Tuning a helical minibinder against Wolbachia aspartate carbamoyltransferase

The target is the catalytic subunit of aspartate carbamoyltransferase, an enzyme of pyrimidine biosynthesis, from the Wolbachia of Brugia malayi. The site is a patch of loops with neighbouring strand and helix, and an 82-residue minibinder lays two helices against it. All structures and binding effects here are computed, and none is measured.

Target sequence: MSNRKDLLSVLDFTVNDVGNIIELAGQYLENKAANGRILENKTVINLFFEDSTRTLTSFEMAAKSLGANVVTLPVKSSSINKGEDLTDMIKTLNAMNPDYIVVRQKSSGIVNMLAKHVSCLLINAGDGSSEHPTQALADYFVISSHKKQIKNLKIVICGDILHSRVARSNIRLLKMFGAKICLVAPPTLICKHFPEVDSIYYSLIEGIKDADVIMLLRLQKERMNSGCFIPSNREYFYLYGLDSQKLLCAKSNAIVMHPGPINRGIEISSDITDHIILQQVEFGLAIRKAVLHYYRPC

Starting binder: MSEEQEKKFEKEFDKLMEELKEPHEQAREYDEEIEELENGDLDEDSKEIIEELEERLEEIWEYIYEIILKYQKRFDEIEEEQ

The two are predicted to dock like this:
Amino acid sequence: MSNRKDLLSVLDFTVNDVGNIIELAGQYLENKAANGRILENKTVINLFFEDSTRTLTSFEMAAKSLGANVVTLPVKSSSINKGEDLTDMIKTLNAMNPDYIVVRQKSSGIVNMLAKHVSCLLINAGDGSSEHPTQALADYFVISSHKKQIKNLKIVICGDILHSRVARSNIRLLKMFGAKICLVAPPTLICKHFPEVDSIYYSLIEGIKDADVIMLLRLQKERMNSGCFIPSNREYFYLYGLDSQKLLCAKSNAIVMHPGPINRGIEISSDITDHIILQQVEFGLAIRKAVLHYYRPC
Amino acid sequence: MSEEQEKKFEKEFDKLMEELKEPHEQAREYDEEIEELENGDLDEDSKEIIEELEERLEEIWEYIYEIILKYQKRFDEIEEEQ
Repeated sequence: MSNRKDLLSVLDFTVNDVGNIIELAGQYLENKAANGRILENKTVINLFFEDSTRTLTSFEMAAKSLGANVVTLPVKSSSINKGEDLTDMIKTLNAMNPDYIVVRQKSSGIVNMLAKHVSCLLINAGDGSSEHPTQALADYFVISSHKKQIKNLKIVICGDILHSRVARSNIRLLKMFGAKICLVAPPTLICKHFPEVDSIYYSLIEGIKDADVIMLLRLQKERMNSGCFIPSNREYFYLYGLDSQKLLCAKSNAIVMHPGPINRGIEISSDITDHIILQQVEFGLAIRKAVLHYYRPC
Repeated sequence: MSEEQEKKFEKEFDKLMEELKEPHEQAREYDEEIEELENGDLDEDSKEIIEELEERLEEIWEYIYEIILKYQKRFDEIEEEQ
């Protein structure tokens, strides 16, 4: 009988899973881990079809710090570039009996298909515009470390909503804990209908009013269709760029988050401090250690 | 939202996008002109032209912002209808 759990979406977590993972992540942050090499003799394969220095490094460091054997496959020299189809590739990797496969893919939803062909834990490290579950856990952990509770917090997500897997995962996870989600975007960068959220604004100032948390997203120009209007960097900064003056519209204890990479002079001014944003990176590493620990195979 | 509210929203959204066309195109044209001057030899004449274009851009962006606020109020009103 398989007791495997795939980690493809934040919807794969229960409230108890999140609580246990956060507790473990806290232990890793404080260097109180009961067994720091719990993945000795386990194998983690990192399979990233899309460039991601931050996330790939984070998963590599997490797995190695827990004592795992880590194999990171180079995308450009992989069998895919020589005509092997994706299903055959994942079946070949499965035949080598890894304990985890960590996948980043350009196509939304493809990780669900891949999971059907492996017998180990498949971890989604980002799939198109769909999900980024460990990033959402990291963001949840940062928010919960700064606020008494998630319930009823006004959390504003600003930017390229249409193309952001981080936004989608954060919306789903934070709504699970009762947050009030407000979106701010240029009209061309958001779906007309978004029933999962509490409000939509096309004005930054109106959207961030009385916010507890402001999460900024970068423009993903590489994903934009050529037929849509795309604001210039100057226009976007003027209308949607957060600076210290605009931040005064939020609550005095509001925190500003950004999953990275940040673009000063586009979505965020140079006068906004980045210590919470750096904390997202630190907590992200701890979360990935905790996730690998929590789902450790017997 | 009801089906009637969704139809009203989509109609107003289309009006918003239509009103934004001209000022966005004007802003894009000034942005391109500034980029051309910045990539060329910067002298006192080109710097003065850039400053004038930047002032016009800010006026256009304020106009865009006022359009957005106008439609934001309309969207809020549609959501509040019974």

The binder's first helix runs past the target's His193, Lys192, Pro187 and Phe229, the second faces Tyr202 and Tyr238, and both reach Arg234 and Glu235. Residues numbered up to 82 below are the binder's, and higher numbers are the target's. Each candidate is built from and compared with the baseline, the leading design at that point.

1. The first replacement is phenylalanine 13 to glutamine, removing a ring that rests against the target's Pro187, Lys192 and Tyr202. Predicted binding is reduced. Gln13 hydrogen-bonds to Tyr202 but gives up the packing, and the neighbouring Asp14 loses its salt bridge to Lys192. A polar amide is probably a poor substitute for a broad nonpolar face here.

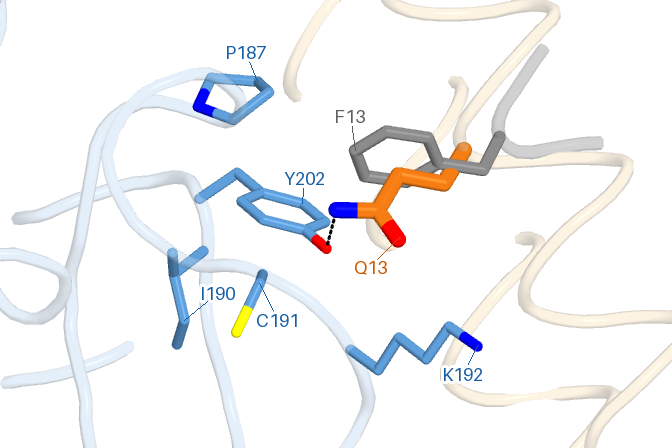
Phenylalanine 13 to glutamine near Pro187, Lys192 and Tyr202, with the old side chain gray, the new one orange and target residues blue. Dashes in these pictures mark polar contacts in a single prediction; some don't hold up in repeat predictions, and the text doesn't count them.

2. This candidate combines glutamate 6 to arginine, glutamate 35 to lysine and glutamate 62 to tryptophan. Glu6 lies against His193, Glu35 grazes Arg234, and Glu62 both touches and hydrogen-bonds to Tyr238. By the model, it is far less likely to bind. No reliable placement emerges, so the cause is unclear, though adding positive charge near Lys192 and Arg234 may contribute.

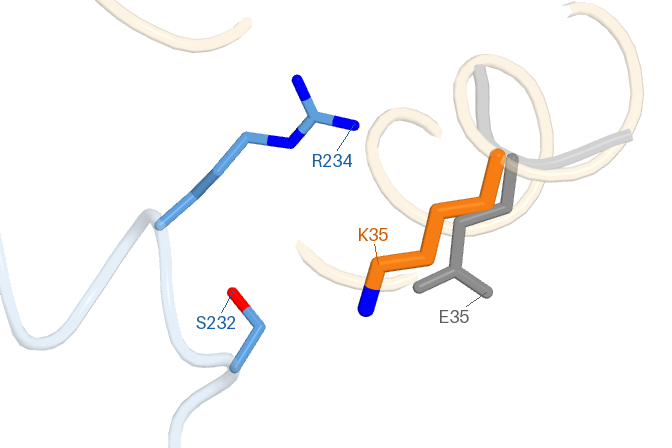
Glutamate 35 to lysine near Ser232 and Arg234, with the candidate overlaid on the baseline's pose.

3. Next come phenylalanine 13 to threonine, tryptophan 61 to arginine and leucine 69 to asparagine. Phe13 covers Pro187, Lys192 and Tyr202, Trp61 lies across Arg234, Glu235 and Tyr238, and Leu69 skims Ser203 and Glu206. The modelled interaction gets much weaker. The binder shifts, and neither Thr13 nor Asn69 holds a lasting contact. Arg61 pairs with Glu235 and touches Tyr238, which apparently cannot make up for the lost aromatic surfaces.

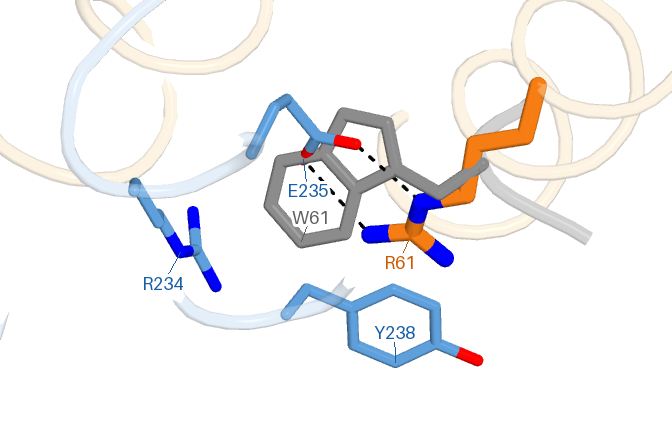
Tryptophan 61 to arginine among Arg234, Glu235 and Tyr238.

4. The same aromatic positions change with phenylalanine 13 to tryptophan, at the Pro187 patch, and tryptophan 61 to phenylalanine, at the Tyr238 patch. The candidate outperforms the baseline in silico, and both replacements carry forward. Each ring keeps its predecessor's partners, while Glu58 reaches Tyr238 and Glu10 takes over the Lys192 salt bridge from Asp14. Ring size may now suit the surface better, but neither change can be credited alone.

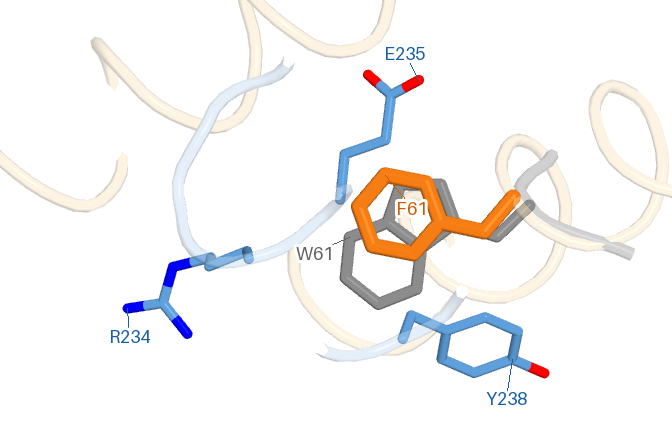
Tryptophan 61 to phenylalanine beside Arg234, Glu235 and Tyr238.

5. Here the replacements are phenylalanine 61 to aspartate and tyrosine 65 to serine. Phe61 spans Arg234, Glu235 and Tyr238, while Tyr65 hydrogen-bonds to Ser203 and leans on Leu239. Predicted binding is sharply reduced, and the model cannot settle on a complex. Aspartate plausibly hurts by stripping away a ring and putting negative charge beside Glu235, though the serine could share the blame.

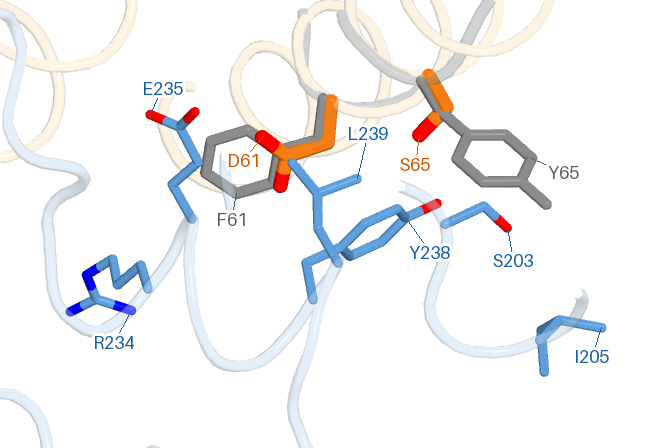
Phenylalanine 61 to aspartate and tyrosine 65 to serine near Ser203, Glu235, Tyr238 and Leu239, overlaid on the baseline's pose.

6. Phenylalanine 9 to asparagine is paired with phenylalanine 61 to tyrosine. The first ring lies against Lys192 and His193, the second against Arg234, Glu235 and Tyr238. This candidate underperforms in silico. Tyr61 keeps its partners and adds a hydrogen bond to the Glu235 backbone, but Asn9 loses touch with the target and the Glu10 salt bridge goes. Losing Phe9 is a likely cause, although the tyrosine may cost something too.

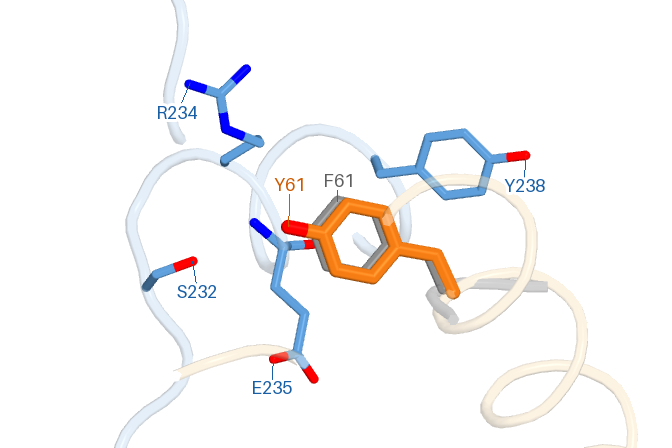
Phenylalanine 61 to tyrosine near Ser232, Arg234, Glu235 and Tyr238.

7. This candidate has tryptophan 13 to threonine, histidine 24 to methionine and glutamate 38 to tyrosine. Trp13 covers Pro187, Lys192 and Tyr202, His24 touches Phe229 and hydrogen-bonds to Glu235, and Glu38 brushes Arg234. The modelled interaction gets far weaker, with no dependable binding arrangement. Threonine is probably too small to replace the ring, and methionine cannot reproduce the histidine's hydrogen bond.

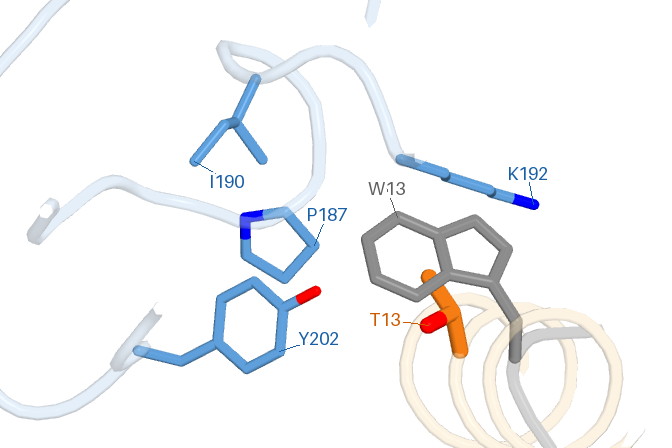
Tryptophan 13 to threonine near Pro187, Ile190, Lys192 and Tyr202.

8. The next pair is methionine 17 to leucine and glutamate 62 to glutamine. Met17 sits against Pro187 and Thr188, and Glu62 contacts and hydrogen-bonds to Tyr238. Predicted binding is essentially unchanged, so the baseline stays. Leu17 only grazes its partners, while Gln62 keeps the hydrogen bond without the packing. That suggests some slack at both positions, and little need for a charge at 62.

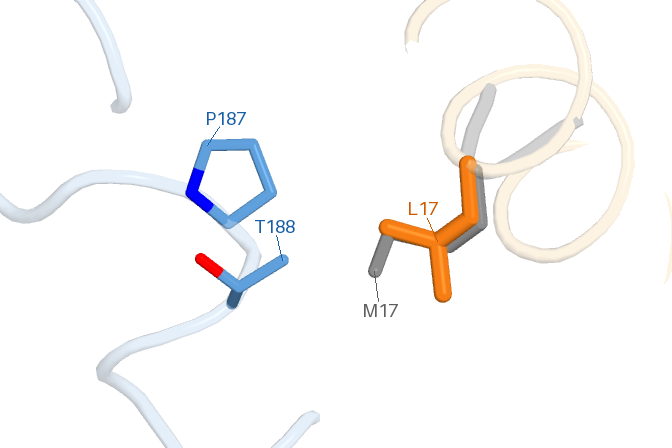
Methionine 17 to leucine beside Pro187 and Thr188.

9. Glutamate 6 to isoleucine accompanies leucine 16 to methionine. Glu6 now just skims His193, and Leu16 rests on Pro187. By the model, the candidate is about as likely to bind as the baseline, which is retained. Ile6 remains marginal, and Met16 supplies similar nonpolar contact with Pro187. Trp13 loses its packing against Pro187 and Tyr202, and the contacts don't explain why that costs so little.

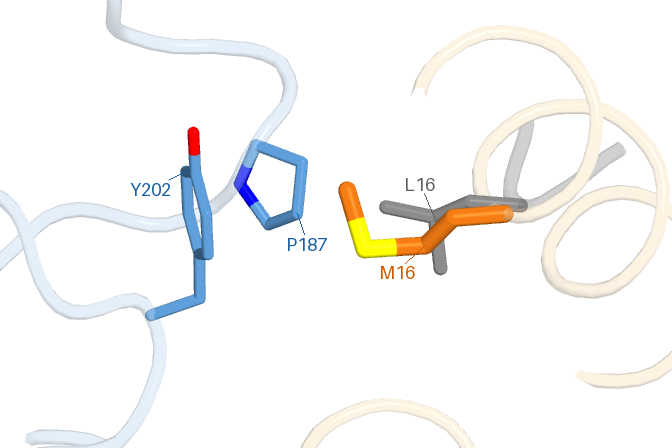
Leucine 16 to methionine near Pro187 and Tyr202.

10. This candidate joins glutamate 10 to glutamine, histidine 24 to tryptophan and phenylalanine 61 to tyrosine. Glu10 forms a salt bridge with Lys192, His24 engages Phe229 and Glu235, and Phe61 spans Arg234, Glu235 and Tyr238. It underperforms by a wide margin in silico. Gln10 still hydrogen-bonds to Lys192, Trp24 adds contact with Thr188, and Tyr61 bonds to the Glu235 backbone. The lost charge pair or crowding by larger rings could be responsible, but the contacts hardly account for so large a drop.

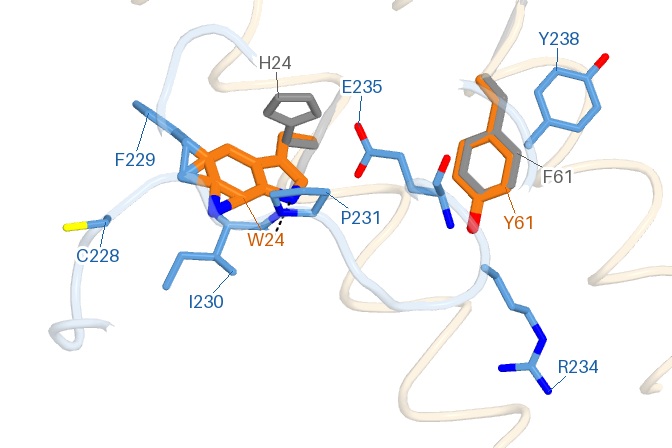
Phenylalanine 61 to tyrosine and histidine 24 to tryptophan near Phe229, Arg234, Glu235 and Tyr238.

11. Glutamate 54 to lysine comes with tyrosine 65 to glycine. Glu54 pairs with Arg234, and Tyr65 contacts Ser203 and Leu239. The modelled interaction holds about level, and the baseline stands. Lys54 puts like charges close together and Gly65 scarcely reaches Leu239, but Ile64 now meets Leu239 and Leu69 meets Glu206, perhaps compensating. Tyr65 looks dispensable, which points toward Asp61 as the larger problem in candidate 5.

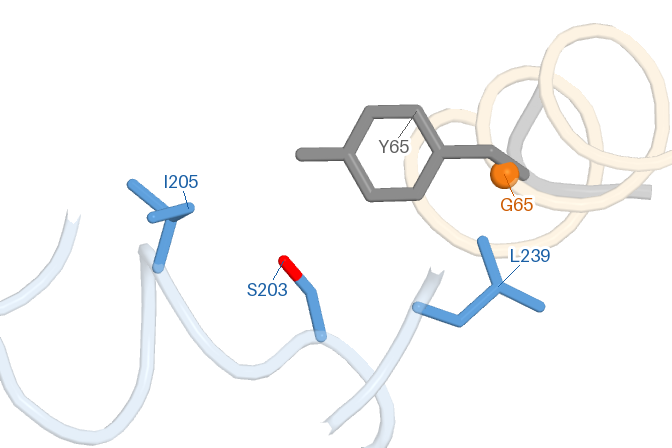
Tyrosine 65 to glycine near Ser203, Ile205 and Leu239.

12. The sole replacement is glutamate 10 to aspartate, shortening the acid that pairs with Lys192. Predicted binding is improved, and this becomes the baseline. Asp10 keeps the salt bridge and adds a hydrogen bond to His193, while Leu69 gains contact with Glu206. The shorter side chain seems to place its carboxylate where it can serve both loop residues.

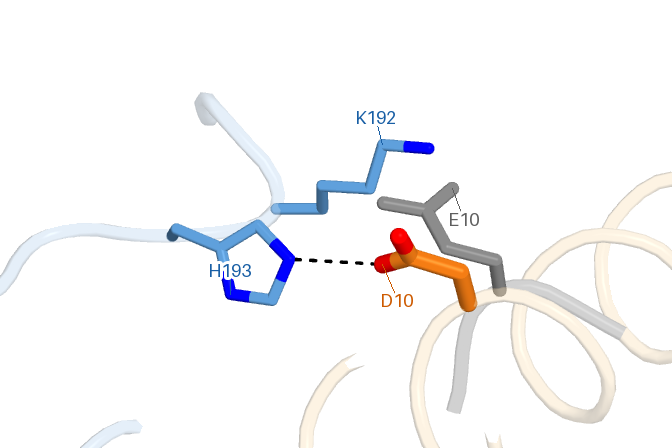
Glutamate 10 to aspartate beside Lys192 and His193.

13. Now the replacements are leucine 57 to alanine, phenylalanine 61 to valine and glutamate 62 to glutamine. Leu57 grazes Arg234, Phe61 covers Arg234, Glu235 and Tyr238, and Glu62 engages Tyr238. The model finds this candidate less likely to bind. Val61 touches Glu235, Tyr238 and Leu239 but no longer Arg234, Ala57 stays marginal, and Gln62 keeps its hydrogen bond. Since Gln62 is tolerated in candidate 8, the missing ring is the likelier cause.

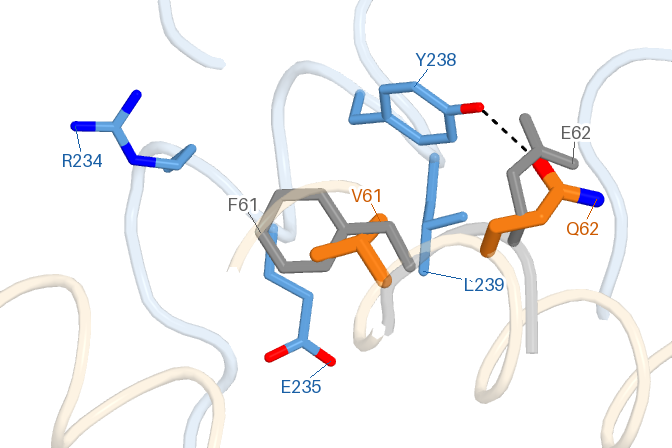
Phenylalanine 61 to valine and glutamate 62 to glutamine near Arg234, Glu235, Tyr238 and Leu239.

14. This candidate carries alanine 27 to serine, glutamate 55 to alanine and isoleucine 68 to asparagine. Ala27 just reaches Glu235, Glu55 has no persistent partner, and Ile68 lies against Tyr202 and Ser203. The modelled interaction gets stronger, and all three carry forward. Ser27 hydrogen-bonds to Glu235. Asn68 nestles against Pro187 and Tyr202 and hydrogen-bonds to Tyr240 and the Tyr202 backbone, while Ala55 stays out of contact. Satisfying those polar groups probably helps, though no replacement is tested separately.

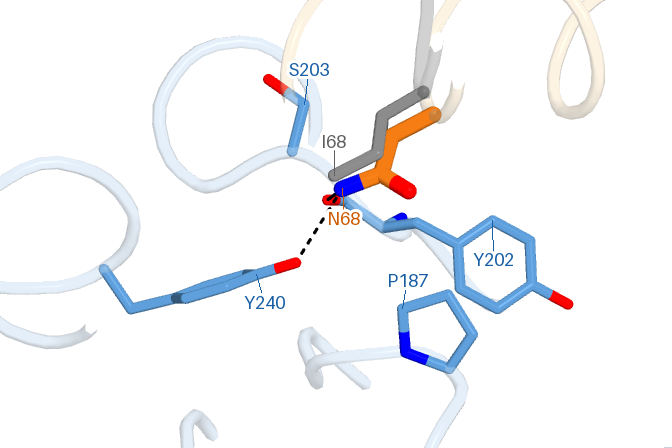
Isoleucine 68 to asparagine among Pro187, Tyr202, Ser203 and Tyr240.

15. Histidine 24 to asparagine is combined with glutamate 62 to glutamine. His24 touches Phe229 and hydrogen-bonds to Glu235, and Glu62 does both with Tyr238. In silico, the candidate underperforms the baseline. Asn24 keeps Phe229 but drops the Glu235 bond, and Gln62 now only brushes Tyr238. Asparagine may be too short to bridge both partners, although the weakened contact at 62 could also matter.

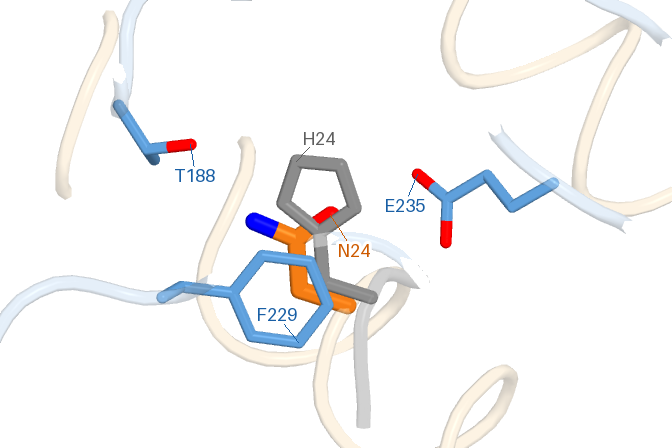
Histidine 24 to asparagine near Thr188, Phe229 and Glu235.

16. Phenylalanine 9 to leucine comes with asparagine 68 to glutamine. Phe9 rests against Lys192 and His193, and Asn68 engages Pro187, Tyr202 and Tyr240. Predicted binding is reduced. Gln68 preserves the asparagine's contacts, whereas Leu9 makes no stable contact. As in candidate 6, the loss of the ring at 9 is the natural suspect.

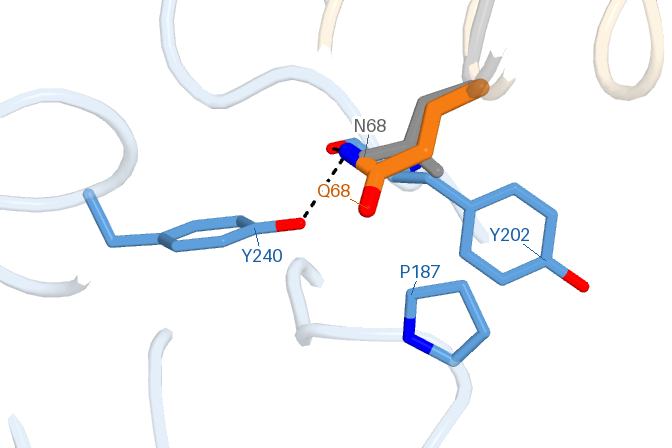
Asparagine 68 to glutamine near Pro187, Tyr202 and Tyr240.

The best design overall is candidate 14, with a confidently modelled interface and predicted binding far better than at the start. It carries glutamate 10 to aspartate, phenylalanine 13 to tryptophan, alanine 27 to serine, glutamate 55 to alanine, tryptophan 61 to phenylalanine and isoleucine 68 to asparagine.

Final binder: MSEEQEKKFDKEWDKLMEELKEPHEQSREYDEEIEELENGDLDEDSKEIIEELEARLEEIFEYIYEINLKYQKRFDEIEEEQ

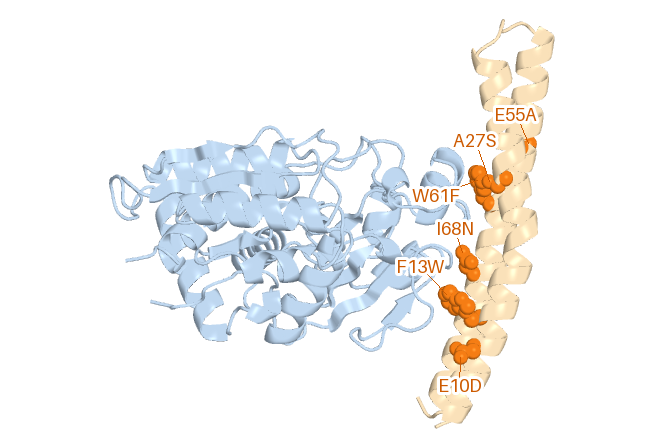
The whole final complex, with the target pale blue, the binder pale orange and side chains that differ from the start as orange spheres.

For this target, the predictions favor aromatic anchors on the binder: Phe9 against Lys192 and His193, Trp13 over Pro187, Lys192 and Tyr202, and Phe61 across Arg234, Glu235 and Tyr238. Around them they favor well-placed polar groups, with a short acid at 10 for Lys192 and His193, His24 and Ser27 for Glu235, and Asn68 for Tyr240 and the Tyr202 backbone. Nonpolar residues at 16, 17 and 20 flank Pro187, Asp31 pairs with Arg234, and Gln72 bonds to the target's backbone, though positions 20, 31 and 72 are never varied.

Positions 6, 16, 17, 54 and 65 appear to have some latitude. The predictions argue against small or non-aromatic residues at 9, 13 and 61, and against tyrosine at 61, replacing His24 or neutralizing position 10. Apart from glutamine at 13, those warnings all rest on combined replacements, so hold them loosely.